Side-chain replacements in a minibinder against a SnoaL-like protein

The target was a SnoaL-like domain-containing protein from Cytophagales.

Target sequence: MKNILAIVFFSALIGCSSNSQNERTSNESSIRAVLDKQVVAWNDANINEFMKGYWKSDSILFIGSKITSGWDSTLVRYKRSYPDKAAMGKLRFEILRMDFTSSEACLVTGRYFLTREKDNPSGIFTLLFMRKNGQWVIVYDHTS

Starting binder sequence: SDDDEDDRIEEEMIREMLRFFDRIRRRLEAAGDDPEEKRRIEREIMAFMRRMQRWYRRNFGADQ

Predicted starting complex, target first:
Amino acid sequence: MKNILAIVFFSALIGCSSNSQNERTSNESSIRAVLDKQVVAWNDANINEFMKGYWKSDSILFIGSKITSGWDSTLVRYKRSYPDKAAMGKLRFEILRMDFTSSEACLVTGRYFLTREKDNPSGIFTLLFMRKNGQWVIVYDHTS
Amino acid sequence: SDDDEDDRIEEEMIREMLRFFDRIRRRLEAAGDDPEEKRRIEREIMAFMRRMQRWYRRNFGADQ
Repeated sequence: MKNILAIVFFSALIGCSSNSQNERTSNESSIRAVLDKQVVAWNDANINEFMKGYWKSDSILFIGSKITSGWDSTLVRYKRSYPDKAAMGKLRFEILRMDFTSSEACLVTGRYFLTREKDNPSGIFTLLFMRKNGQWVIVYDHTS
Repeated sequence: SDDDEDDRIEEEMIREMLRFFDRIRRRLEAAGDDPEEKRRIEREIMAFMRRMQRWYRRNFGADQ
């Protein structure tokens, strides 16, 4: 009676990225979902819901022609700049790059586009996303 | 005046932030998928952000 032993060789490559690729894909999707929810909230004229994409902290920085520090001050700035539906218009994002520094932080570069009756403003944004208590939130926003 | 000095300080902060993140973007492009360089860049970003938050509070924060 013959017994045949099958020896299975596993080639282990140092630096195999299978788990890293799955984690990056999941984190990319989570960040895109935050941005998609912001677009939905904006297009419902709901600035309070839009602000949920930002880290609710005194430490966030929002940079435009002026610097705004903190979640509450950023909310006030958005409401002042966009006092009604006509000023808000309809928002769309275009994501150009997502540069992860780890599983916990990502630098996102993209474009925003507003469609309004009187004009169609657009610009470039740079967002630093961080994972805080399992949630991806914006901690730094530069929008030109 | 004090308003002019505040504007000058704010403009300096904005320029420093723009220069820093422009440099970081180039370093991330050059780093590719190098995990050690990416971790070093992340530490520099976190340290920079803490420094800018302190600078902001010193110059524009609530009175003590």

All structures and changes in binding described here came from computation, not experiment.

The first round, D7W/Q53L, gave a large predicted loss, and the starting design remained the template for further replacements. Binder Asp7 had formed a salt bridge with target Lys66, while Gln53 had hydrogen-bonded to the backbone of target Ser59. Neither new side chain could supply the same interaction, but the variant could not be placed reliably, and the two effects were not separable.

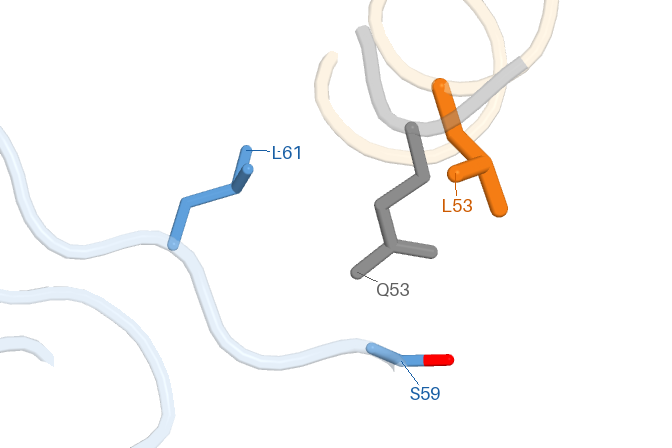
Q53L overlaid on the template's pose near target Ser59 and Leu61, with the old side chain gray, the new one orange and target residues blue. Dashes in these pictures mark polar contacts in a single prediction; the description keeps to bonds found in a majority of the models.

E11Q/I45M/Y56H, in round 2, was predicted to bind better and became the template. In the binder's first helix, Gln11 found a hydrogen bond to the backbone of target Ser65, where glutamate had made no lasting contact. In the second helix, the longer Met45 settled against target Leu128, which isoleucine had only grazed. His56 gave up tyrosine's contact with target Ser69 but hydrogen-bonded to the Ile67 backbone. Any of these could have contributed.

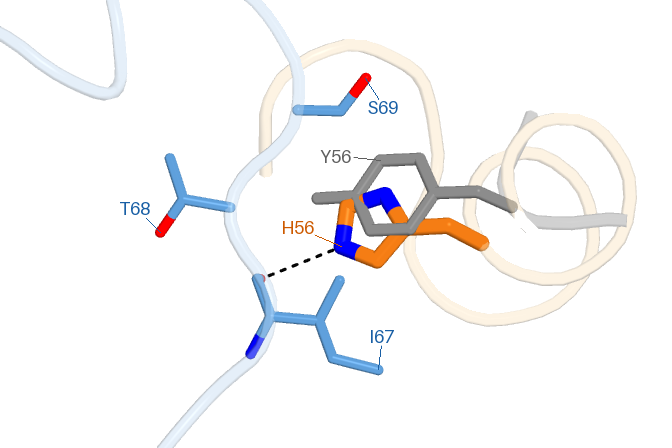
Y56H beside target Ile67, Thr68 and Ser69.

Round 3 introduced R25Q/I41T/M45S, which was far inferior by the score and was discarded. No dependable complex emerged. Binder Arg25 had hydrogen-bonded to target Thr126 and Met45 had rested on target Leu128, so the shorter replacements may have fallen short of both. Ile41 had made little contact.

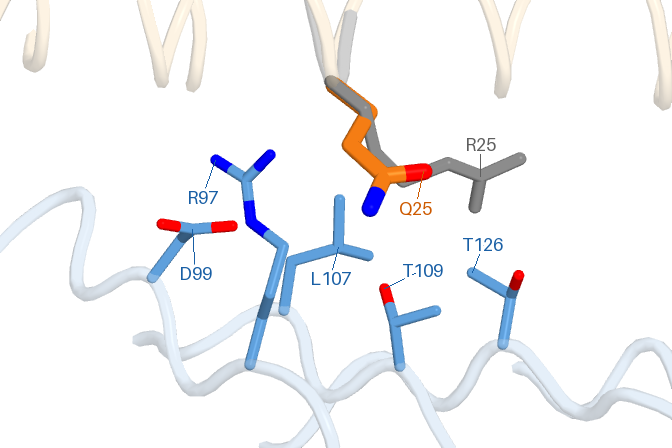
R25Q overlaid on the template's pose, with target Arg97, Asp99, Leu107, Thr109 and Thr126.

With E10K/I41V/E42D in round 4, the modelled interaction became much weaker, and the template was kept. The binding mode was uncertain. Lysine at binder position 10 would have replaced a salt bridge to target Lys66 with repulsion, and the shorter Asp42 may have strained the hydrogen bonds of Glu42 to target Thr101 and Ser102.

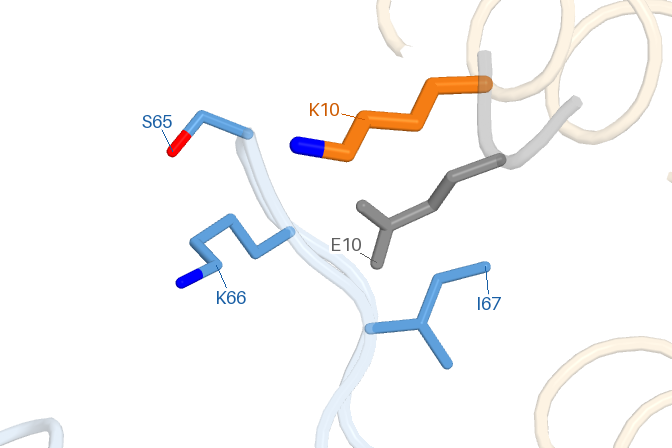
E10K near target Ser65, Lys66 and Ile67.

D4E/K38R was expected to reduce affinity in round 5 and was not retained. Binder position 4 had no persistent target contact with either acid. Arg38 preserved the hydrogen bond to the backbone of target Phe100 but lost lysine's contact with Thr101, perhaps because its broad guanidinium group fitted less closely.

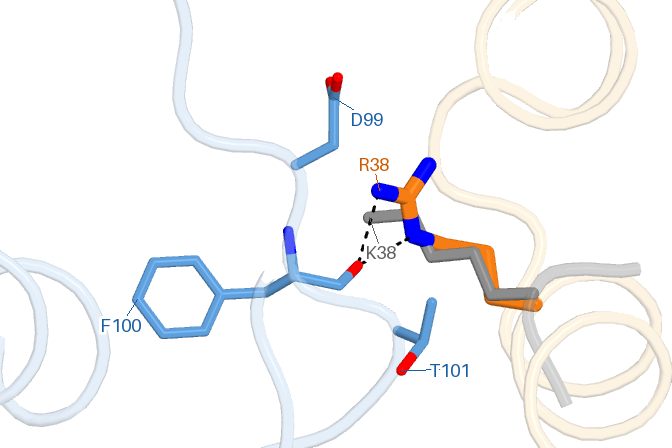
K38R beside target Asp99, Phe100 and Thr101.

Round 6 tested L18K/F21V/Q53E, which was predicted to bind far worse and was dropped. Its position on the target was unresolved. Valine removed the ring with which binder Phe21 had covered target Leu107 and Tyr140. The other replacements put charges where Leu18 had met target His142 and Gln53 had met target Ser59 and Leu61. Lost hydrophobic contact and poorly accommodated charge were both plausible causes.

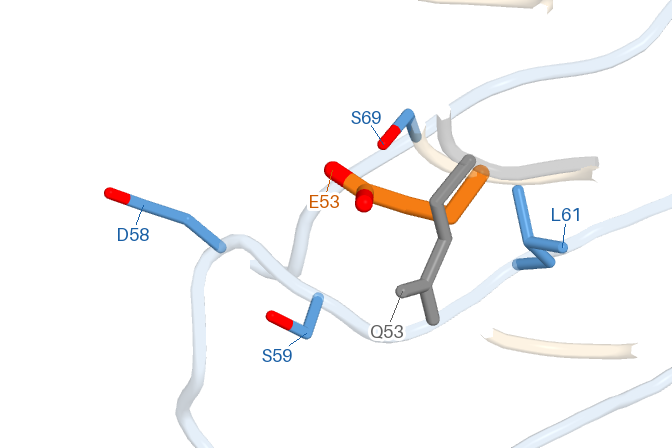
Q53E near target Asp58, Ser59, Leu61 and Ser69.

A predicted loss followed M46V/D63G in round 7, leaving the template unchanged. Gly63 removed a carboxylate from the binder's terminal loop that had lain near target Asp58, which should have eased repulsion. Val46 still touched target Met130, although β-branched valine is smaller and less suited to a helix than methionine. Binder Gln53 also exchanged its hydrogen bond to target Ser59 for bonds to Asp58 and Ser69.

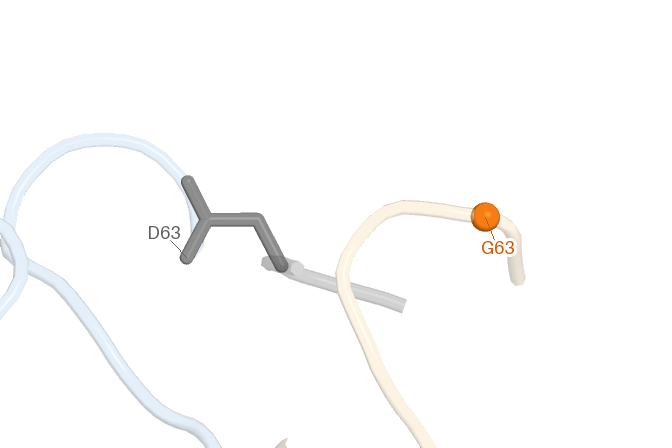
D63G with the old binder overlaid on the new pose, and no target residue close enough to be drawn.

In round 8, E42L/D63P/Q64D proved inferior by the score and was set aside. Binder Leu42 touched target Ala105 but could not reproduce glutamate's hydrogen bonds to Thr101 and Ser102, a likely cost. Neither Pro63 nor Asp64 held a contact with the target.

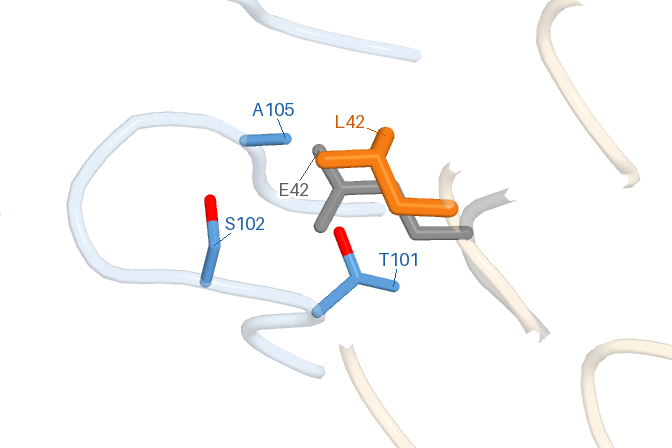
E42L beside target Thr101, Ser102 and Ala105.

Round 9 combined L18D/D63G and produced a large predicted gain, making this variant the template. Binder Asp18 hydrogen-bonded to target His142, against which leucine had merely rested, and Gly63 again removed the charge near target Asp58. Binder Arg25 gained contact and a backbone hydrogen bond with target Arg97, and Glu42 bonded to the backbone of target Ser102. Since D63G had also appeared in an inferior variant, pairing an acid with the histidine was an attractive explanation, although L18D was not tested alone.

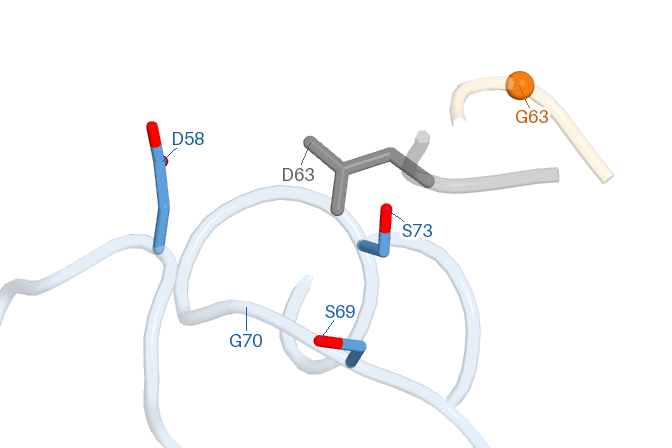
D63G with target Asp58, Ser69, Gly70 and Ser73.

F21Y/E29Y, in round 10, was expected to reduce affinity sharply and was rejected. Binder Tyr21 kept the contacts with target Leu107 and Tyr140, though it brought a hydroxyl to a largely nonpolar patch. Tyr29 hardly reached target Arg97, with which glutamate had formed a salt bridge, and binder Arg25 lost its hold on the same residue. Disengagement from Arg97 may therefore have contributed.

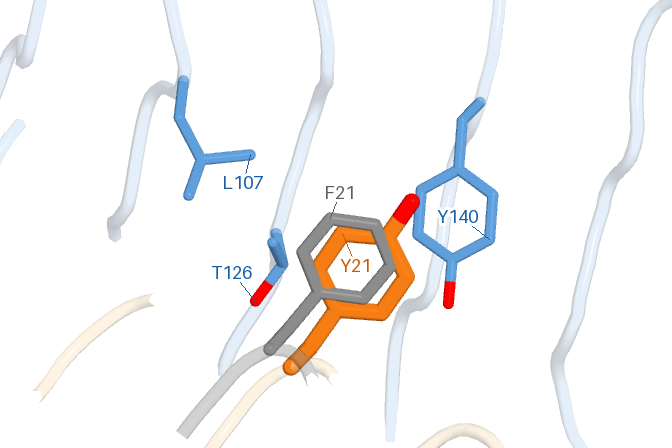
F21Y among target Leu107, Thr126 and Tyr140.

The modelled interaction also weakened greatly with M17F/I24W/M46W in round 11, so the template stood. Each aromatic residue extended its contacts: binder Phe17 reached beyond target Ile63 to Leu61, Ile67 and Tyr140, Trp24 lay against target Leu107, and Trp46 added target Leu128 and Val139 to Met130. However, binder Arg25 left target Arg97, and Glu42 lost its bond to the target Ser102 backbone. The added bulk may have disturbed the seating of the helices.

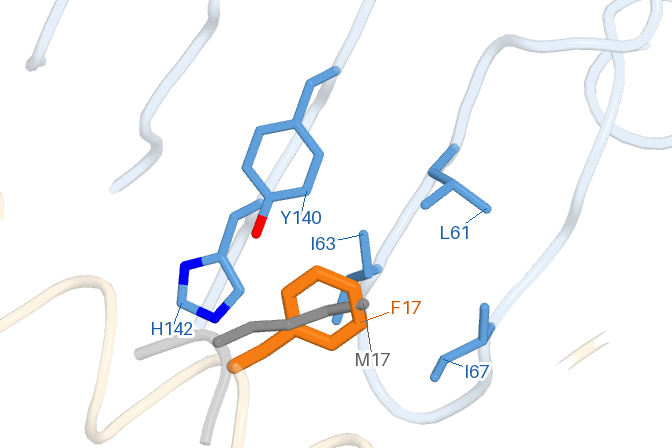
M17F among target Leu61, Ile63, Ile67, Tyr140 and His142.

Round 12, E29M/K38N, was predicted to bind worse and went no further. Binder Met29 still lay against target Arg97 but could not form a salt bridge. Asn38 removed a positive charge near target Arg24, yet lost the hydrogen bond to the Phe100 backbone. The forfeited polar interactions apparently outweighed any relief of repulsion.

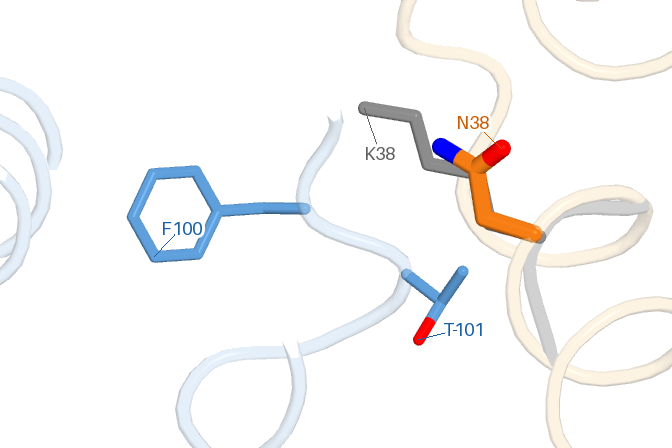
K38N beside target Phe100 and Thr101.

For M17I/R25H/Q53G in round 13, the predicted loss was large, and nothing was carried forward. Binder Ile17 only brushed target Ile63 and its neighbours. His25 touched target Leu107 in place of arginine's hydrogen bonds to Arg97, Thr109 and Thr126. Gly53 gave up the bond to target Ser59 and most contact with Leu61, and may also have destabilised the second helix.

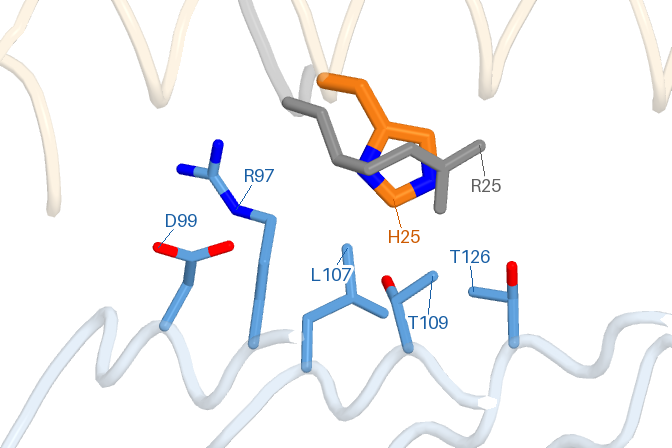
R25H with target Arg97, Asp99, Leu107, Thr109 and Thr126.

The conservative pair I14V/M52L was inferior by the score in round 14 and was not adopted. Binder Val14 retained target Ile63 and Ile67 but no longer reached Lys66, while Leu52 made firmer contact with target Leu61. The more distant links of binder Arg25 to target Arg97 and of Glu42 to the target Ser102 backbone were lost, suggesting a subtle change in fit.

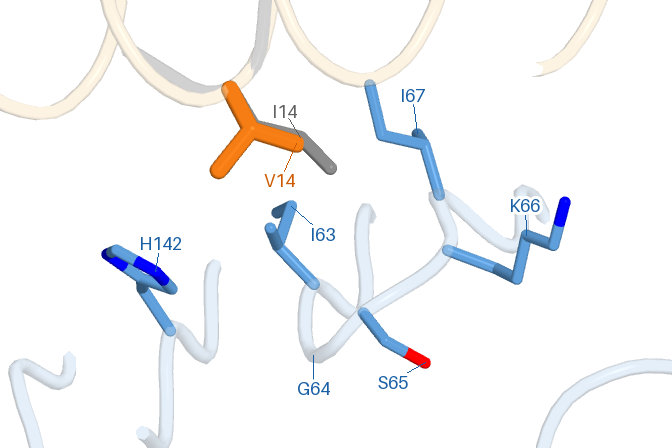
I14V beside target residues Ile63 to Ile67 and His142.

In round 15, R39N/E42D was expected to reduce affinity substantially, and the template was retained. Binder position 39 remained marginal to the interface. Asp42 kept the charge and the hydrogen bond to target Thr101 but lost Ser102 and Ala105, which suggested that glutamate's extra methylene was needed to span this site.

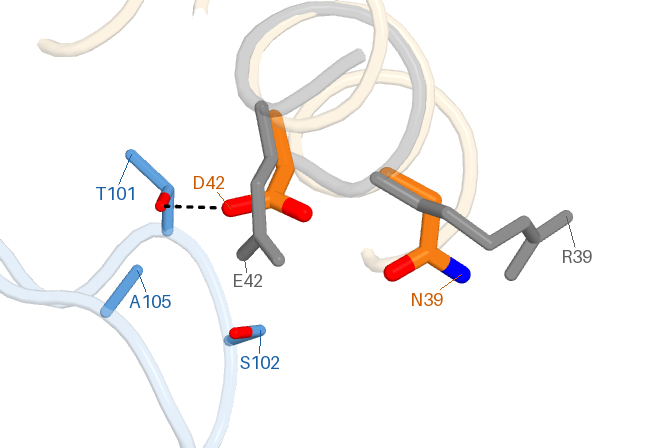
E42D and R39N near target Thr101, Ser102 and Ala105.

L28F/E42L gave a predicted loss in round 16 and was discarded. Binder Phe28 added target Leu107 to its contacts with Asp99 and Thr101, whereas Leu42 traded its hydrogen bonds for nonpolar contact with target Thr101 and Leu128. The binder shifted, separating its Ile14 from target Ile63 and its Phe21 from target Leu107 and Tyr140. The new contacts seemingly came at the expense of established ones.

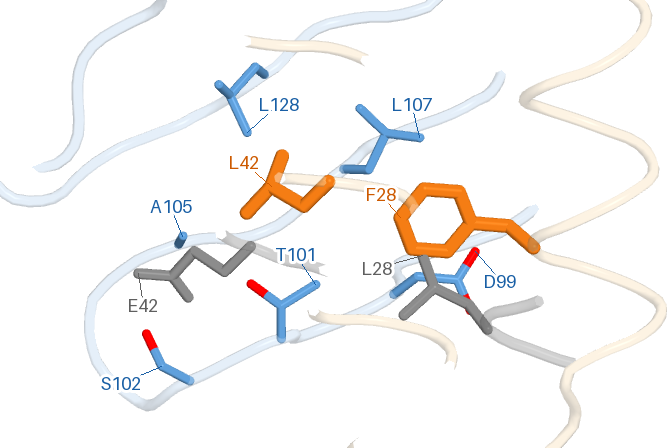
E42L and L28F with target Asp99, Thr101, Ser102, Ala105, Leu107 and Leu128.

Round 17 brought E10D/E42R/M45R, a much weaker modelled interaction, and no change of template. The variant had no trustworthy placement. Binder Asp10 shortened the acid that had engaged target Lys66 and Ile67, Arg42 reversed the charge beside target Thr101 and Ser102, and Arg45 put a charge where methionine had met target Leu128. Each could have been unfavourable.

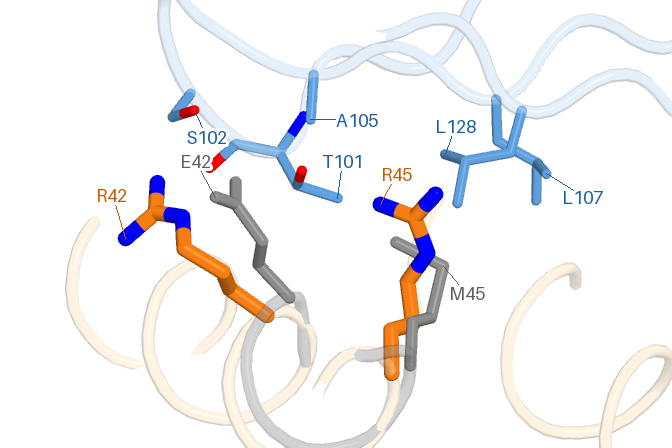
E42R and M45R overlaid on the template's pose, with target Thr101, Ser102, Ala105, Leu107 and Leu128.

I14L/E42Q, in round 18, was predicted to bind far worse and was rejected. Like valine before it, binder Leu14 lost target Lys66. Gln42 kept a hydrogen bond to target Ser102, but not those to its backbone or to Thr101, and binder Phe21 parted from target Tyr140. Isoleucine's shape and glutamate's carboxylate may both have mattered.

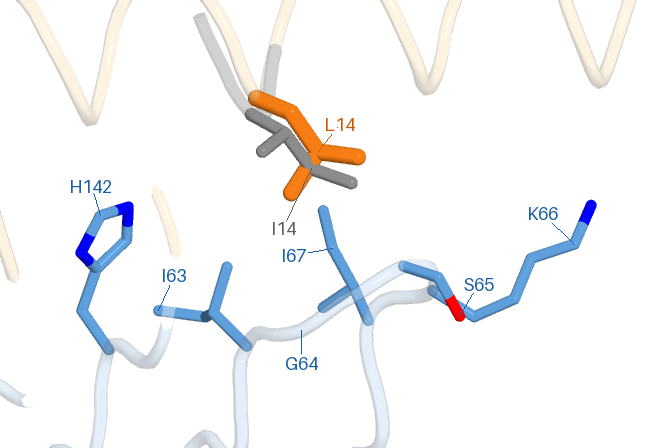
I14L beside target residues Ile63 to Ile67 and His142.

In round 19, M49I/Q53L was expected to enhance affinity and became the template. Binder Ile49 maintained contact with target Tyr140. Leu53 stayed against target Ser59 and Leu61 without glutamine's hydrogen bond, plausibly offering Leu61 a better nonpolar partner. Binder His56 gained a hydrogen bond to target Ser69, and Met45 moved from target Thr101 to Leu107. Leucine was thus acceptable at position 53, pointing to D7W or the earlier template as the difficulty in the first round.

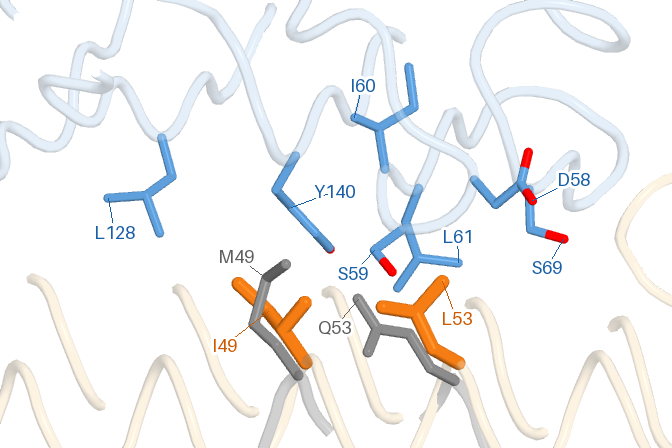
Q53L and M49I with target Asp58, Ser59, Ile60, Leu61, Ser69, Leu128 and Tyr140.

This design, carrying E11Q/L18D/I45M/M49I/Q53L/Y56H/D63G, was the best overall. It was predicted to bind far better than the starting design, and its interface was modelled with confidence.

Final binder sequence: SDDDEDDRIEQEMIREMDRFFDRIRRRLEAAGDDPEEKRRIEREMMAFIRRMLRWHRRNFGAGQ

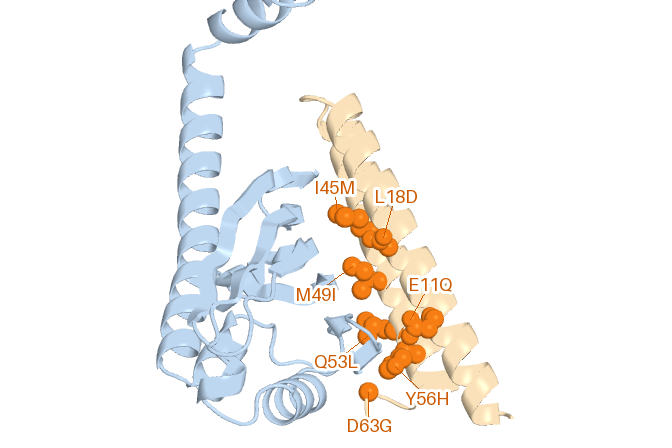
The final complex, with the target pale blue, the binder pale orange and the side chains that differ from the start as orange spheres.

Although no replacement was tested singly, the predictions favoured a hydrophobic centre of moderately sized side chains. Binder Ile14 and Met17 covered target Ile63 and Ile67, Phe21 and Ile49 met target Tyr140, and Phe21 and Met45 shared target Leu107. Binder Met45, Met46 and Leu53 lay against target Leu128, Met130 and Leu61, respectively.

Around this centre, the predictions favoured acids at binder positions 7 and 10 for target Lys66 and at 29 for target Arg97. They also favoured binder Arg25 for target Thr109 and Thr126, Lys38 beside target Thr101, and Gln11 and His56 for the target backbone at Ser65 and Ile67. Binder Asp18 beside target His142 and Gly63 in place of an acid accompanied the largest predicted gain, although Asp18's hydrogen bond did not persist in the final model. Glutamate at binder position 42 appeared well matched to target Thr101 and Ser102, since every variant with Asp, Gln, Leu or Arg there was inferior. The predictions argued against removing salt bridges, shortening the polar side chains at 25 and 42, and adding aromatic bulk merely to increase contact.